Researcher: The target is a PRC-barrel domain-containing protein: MTFFSELRGLPVLTVTDAAELGEVRSLTVDAASGTVTHLRVRGRRPRRETVLPWAAVHAVGPDAVLVRSADPADPAPPPHDPVDRRVLTDAGDERGTVRDLAFDPGTGRMRSVVTTLGEIPADRLLGLGDHALMIRAG

The starting antibody Fv is: VH: QVQLVQSGAEVKKPGASVKVSCKASGYTFTTDINNWVRQAPGQGLEWMGEILFNLGEAYYDEKFQGRVTMTRDTSISTAYMELSRLRSDDTAVYYCARIFLEDLTLKIYWGQGTTVTVSS VL: DIQMTQSPSFLSASVGDRVTITCRASQSIDNKLAWYQQKPEKAPKRLIYKASTLDSGVPSRFSGSGSGTEFTLTISSLQPEDFATYYCQQETYDSTTFGQGTKLEIK

Where do they meet?

Modeller: Mainly along target stretches R8–E23, R42–R45 and A59–L66, numbering each chain sequentially. All structures and outcomes here are computed predictions about the interface, not measurements.

Researcher: VL K32 forms a salt bridge with target E23 and hydrogen-bonds to target G9's backbone. Might K32Q make a weaker binder?

Modeller: Yes, a far weaker one is predicted. No reliable binding arrangement emerges, but the lost positive charge probably matters.

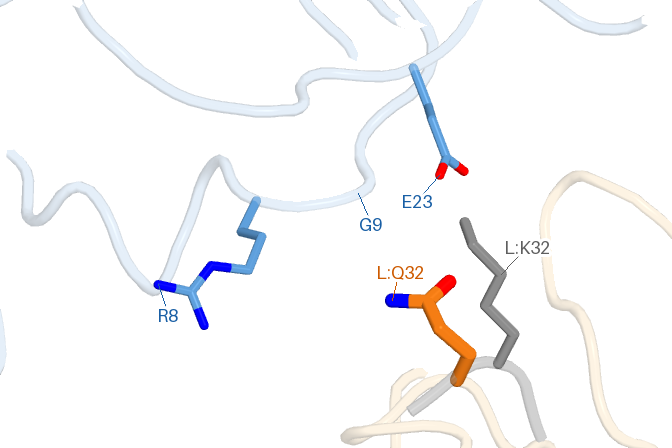
VL K32Q is shown near target R8, G9 and E23, with the old side chain gray, the new orange and target residues blue. These views use one predicted model apiece and draw its polar contacts as dashes; a bond that most other predictions lack is treated as absent in the text.

Researcher: The next round combines VH Y59Q and T105N with VL D30Q and Y93E. Both tyrosines contact target R44, while the threonine grazes target P62 and D63, and the aspartate target R8. Is binding more or less avid?

Modeller: Far less, the prediction suggests. The complex is too uncertain to interpret, and no single edit can be blamed.

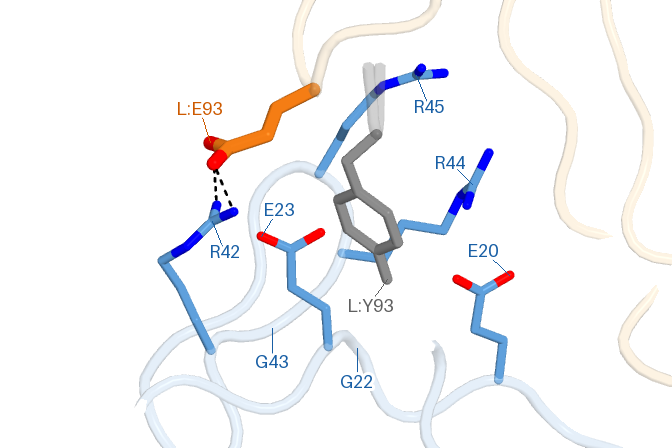
VL Y93E is shown near target E20, E23 and R44.

Researcher: VL Y93 lies against target E20, G22, G43 and R44, hydrogen-bonding with that arginine. What does Y93S alone do?

Modeller: Predicted binding holds steady. Serine keeps a backbone hydrogen bond to target R44 and bonds to R42, so the ring seems dispensable.

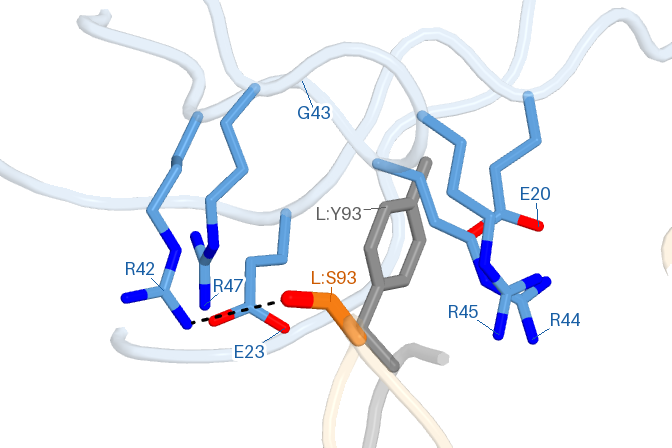
VL Y93S is shown near target R42 and R44.

Researcher: Is binding enhanced by replacing that tyrosine with asparagine, VL Y93N?

Modeller: No, it is modelled as essentially unaltered. Asparagine contacts target E23 and R44 and bonds to the R42 and G43 backbones, perhaps compensating for the ring. The start remains the best design so far.

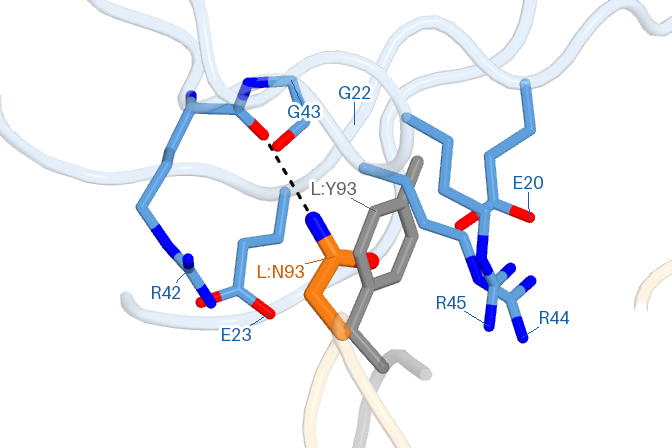
VL Y93N is shown near target E23 and R42–R44.

Researcher: VH Y59 touches target R44, VH L104 touches target A59, G61 and L66, and VH L106 and VL K50 engage target D63. VH Y59H, L104F and L106K with VL K50N: keep or toss?

Modeller: Toss; computed binding worsens sharply. Without a trustworthy structure, the cause stays unresolved.

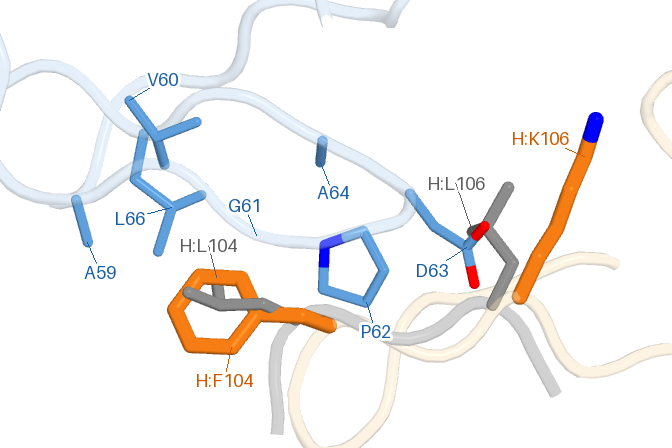
VH L104F and L106K are shown near target A59, D63 and L66.

Researcher: VH T105 only brushes target P62 and D63, whereas VL K50 bonds to that proline's backbone and pairs with that aspartate. Do VH T105W and VL K50V weaken binding?

Modeller: Yes, greatly, in a prediction that cannot place the antibody reliably. The lost salt bridge or tryptophan's bulk could be responsible.

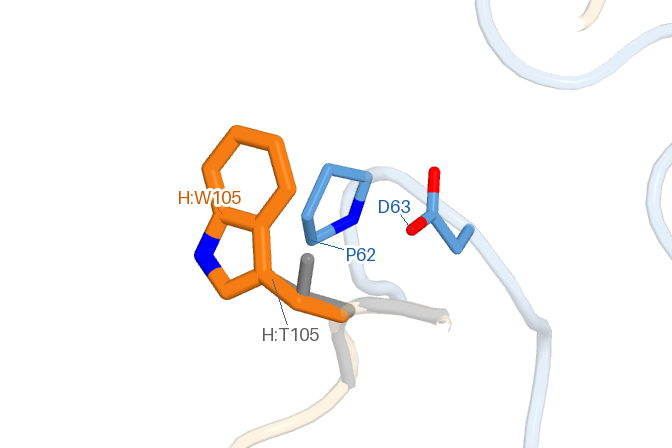
VH T105W is shown near target P62 and D63.

Researcher: VH L52 has no lasting contact, and VL D30 hardly reaches target R8. After VH L52Y and VL D30Y, is binding more or less avid?

Modeller: More avid, as modelled, so both carry forward. VH Y52 rests on target E20 and hydrogen-bonds to R44, while VL Y30 rests on target R8 and bonds to S5's backbone. VL D94 also gains a salt bridge with target R45. Tyrosine's reach and hydroxyl plausibly suit these polar surfaces, though neither edit is isolated.

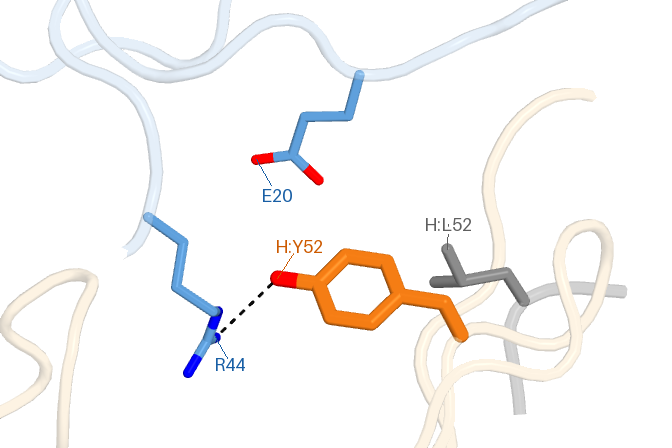
VH L52Y is shown near target E20 and R44.

Researcher: VH I33 grazes target E20. What does I33K do?

Modeller: It strengthens predicted binding and joins the best design so far. Lysine still only skims target E20, although VH L101 gains contact with target L13, and VL Y93 bonds to target E20. Charge attraction may help, but lysine's own contacts don't explain the gain.

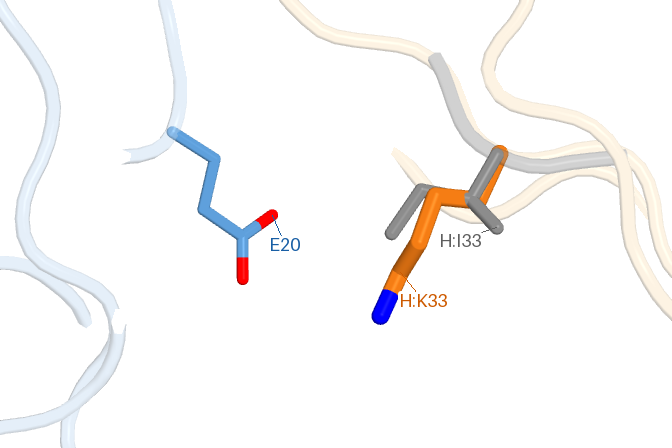
VH I33K is shown near target E20.

Researcher: VH T31 touches target L13, and VL Y93 spans the target's E20 and R44 loops. Is binding enhanced by VH T31L and VL Y93P, plus the reversions VH Y52L and VL Y30D?

Modeller: No, it is predicted to diminish. VH L31 adds target P11, but proline covers less surface and both reverted positions lose their hydrogen bonds. Undoing the tyrosine pair probably contributes.

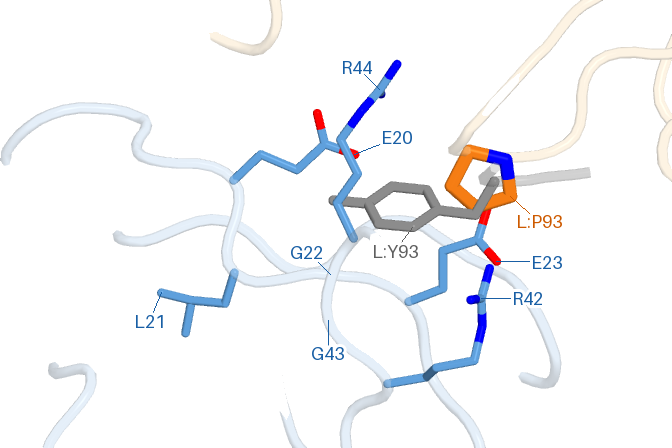
VL Y93P is shown near target E23 and R44.

Researcher: VH K33 skims target E20, VH Y59 touches target R44, VL Y49 hydrogen-bonds to target D63, and VL D94 pairs with target R42 and R45. VH K33R and Y59H with VL Y49F and D94E: keep or toss?

Modeller: Toss; expected binding falls steeply, with no dependable structure to explain why. Even conservative edits can remove a hydroxyl or misplace a charge.

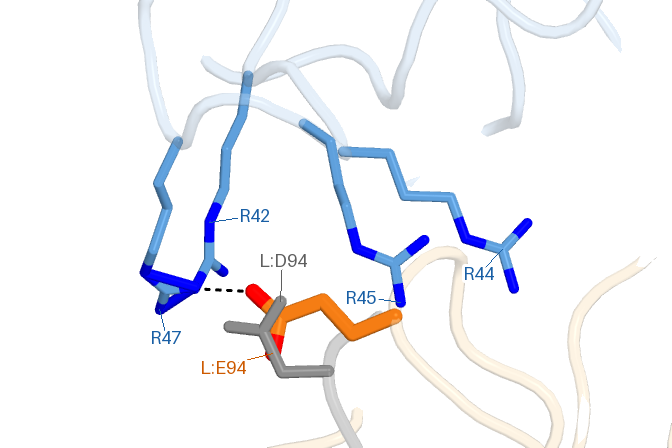
VL D94E is shown near target R42 and R45.

Researcher: VL K50 pairs with target D63, and VL Y93 bonds to target E20 and R44. Would K50E with Y93V make a weaker binder?

Modeller: Yes, much weaker by prediction. Valine retains much of the packing, but glutamate puts negative charge beside target D63, making repulsion a likely cause. VL K32 also loses its salt bridge to target E23.

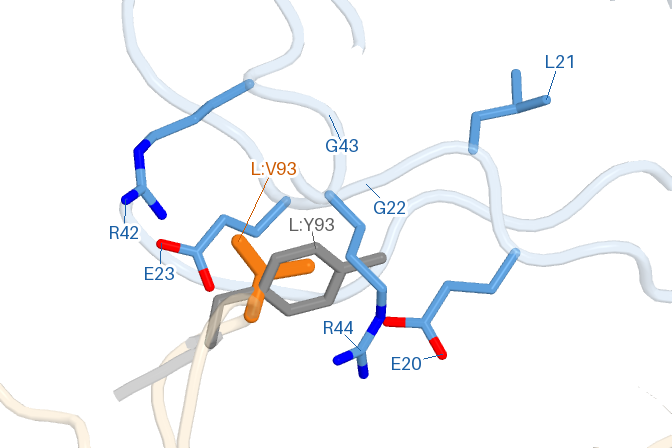
VL Y93V is shown near target E23 and R42–R44.

Researcher: VH T31 touches target L13, VH N54 brushes target A18, and VH E57 pairs with target R47. After VH T31L, N54F and E57M, plus VL Y93F beside target E20, is binding more or less avid?

Modeller: Apparently neither; modelled binding looks unchanged, so none is kept. VH L31 adds target E20 and VL F93 preserves the ring's packing, while VH F54 and M57 make no stable contact. The bridge to target R47 may be expendable, or the effects may cancel.

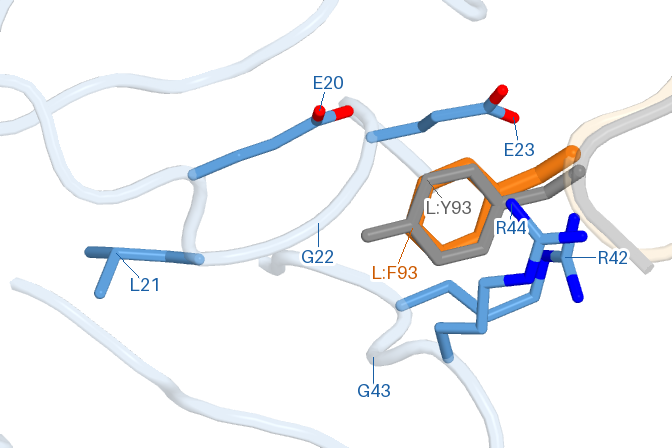
VL Y93F is shown near target E20, E23 and R44.

Researcher: VH T30 scarcely meets target A18. What does T30L do?

Modeller: Nothing notable to predicted binding, so threonine stays. Leucine settles against target A18, but that small contact seems to add little.

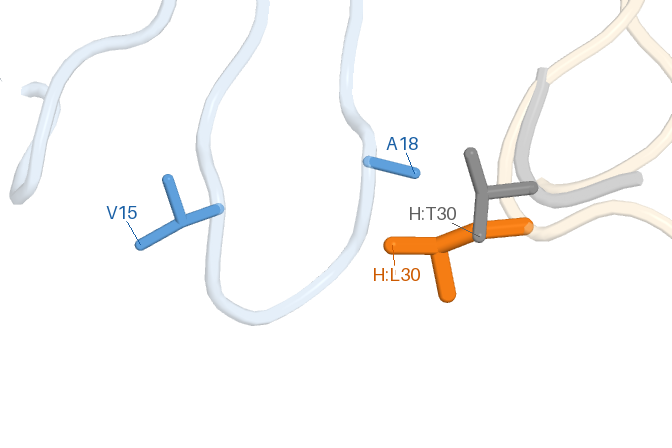
VH T30L is shown near target V15 and A18.

Researcher: VH K33 sits near target E20, and VL K32 holds target G9 and E23. Does VH K33R with VL K32L enhance binding?

Modeller: No, computed binding is greatly diminished. Arginine still only grazes target E20, while leucine touches target G9 without the hydrogen bond or the E23 salt bridge. Together with VL K32Q, this suggests that lysine is needed there.

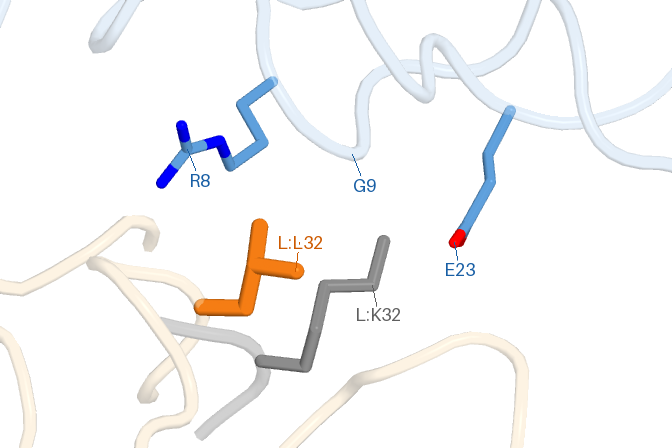
VL K32L is shown near target R8, G9 and E23.

Researcher: VL Y49, a framework residue, bonds to target D63, and VL D94 pairs with target R42 and R45. Y49G with D94P: keep or toss?

Modeller: Toss; predicted binding is far worse. Glycine loses hold of the target, proline forms no salt bridges, and neighbouring VL Y93 loses its bonds to target E20 and R44. Either edit could account for the drop.

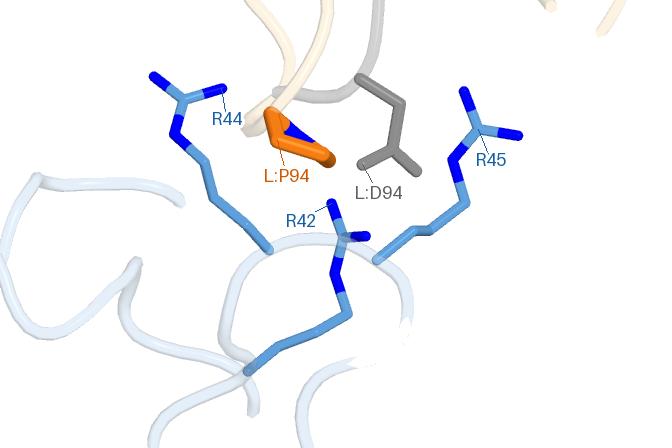
VL D94P is shown near target R42, R44 and R45.

Researcher: VH L104 contacts target G61 and L66, VH T105 brushes target P62, VL Y93 spans the target's E20 and R44 loops, and VL S95 has no regular partner. Do VH L104F and T105I with VL Y93I and S95G weaken binding?

Modeller: No, it is predicted to be stronger, and these edits carry forward. VH F104 adds target A59 and P62, VH I105 leans on that proline, and VL I93 makes backbone hydrogen bonds to target E23 and R44. VL G95 stays out of contact, while VH K33 now pairs with target E20. Fuller hydrophobic packing may help, but the credit belongs to the group.

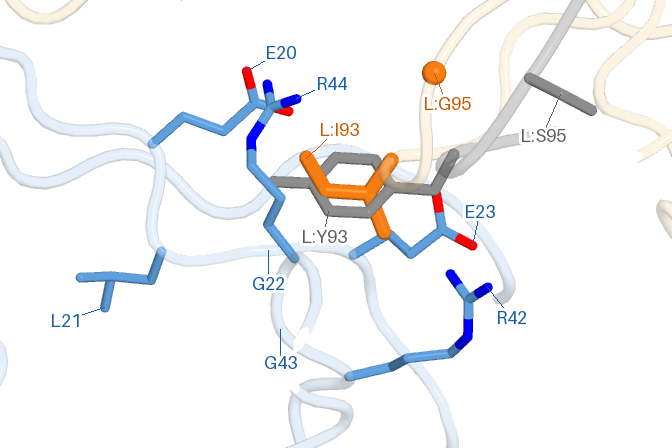
VL Y93I and S95G are shown near target G22, E23, G43 and R44.

Researcher: Which design is best overall?

Modeller: That one, predicted to bind far better than the start. It carries VH I33K, L52Y, L104F and T105I, with VL D30Y, Y93I and S95G: VH: QVQLVQSGAEVKKPGASVKVSCKASGYTFTTDKNNWVRQAPGQGLEWMGEIYFNLGEAYYDEKFQGRVTMTRDTSISTAYMELSRLRSDDTAVYYCARIFLEDFILKIYWGQGTTVTVSS VL: DIQMTQSPSFLSASVGDRVTITCRASQSIYNKLAWYQQKPEKAPKRLIYKASTLDSGVPSRFSGSGSGTEFTLTISSLQPEDFATYYCQQETIDGTTFGQGTKLEIK

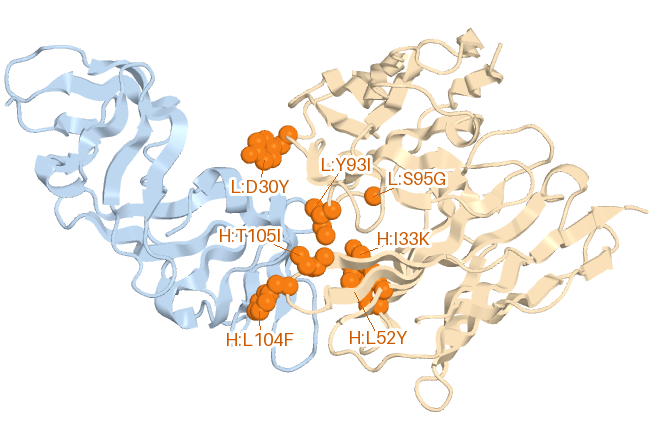
The final complex is shown with the target pale blue, the binder pale orange and side chains differing from the start as orange spheres.

Researcher: What does this target want from a binder?

Modeller: The predictions favor matched charges: lysines at VL 32, VL 50 and VH 33 facing target E23, D63 and E20 respectively, with acidic VH E50 and VL D94 facing the target's R42–R45 arginines. They favor tyrosines that both pack and hydrogen-bond at VL 30, VL 49 and VH 52, and hydrophobic side chains at VH 104–106 over target A59–L66, with backbone bonds to target D63. VL 93 tolerates varied side chains. Avoid neutralizing VL K32 and, judging from combined edits, removing or reversing VL K50's charge or stripping VL Y49 and D94 of their contacts.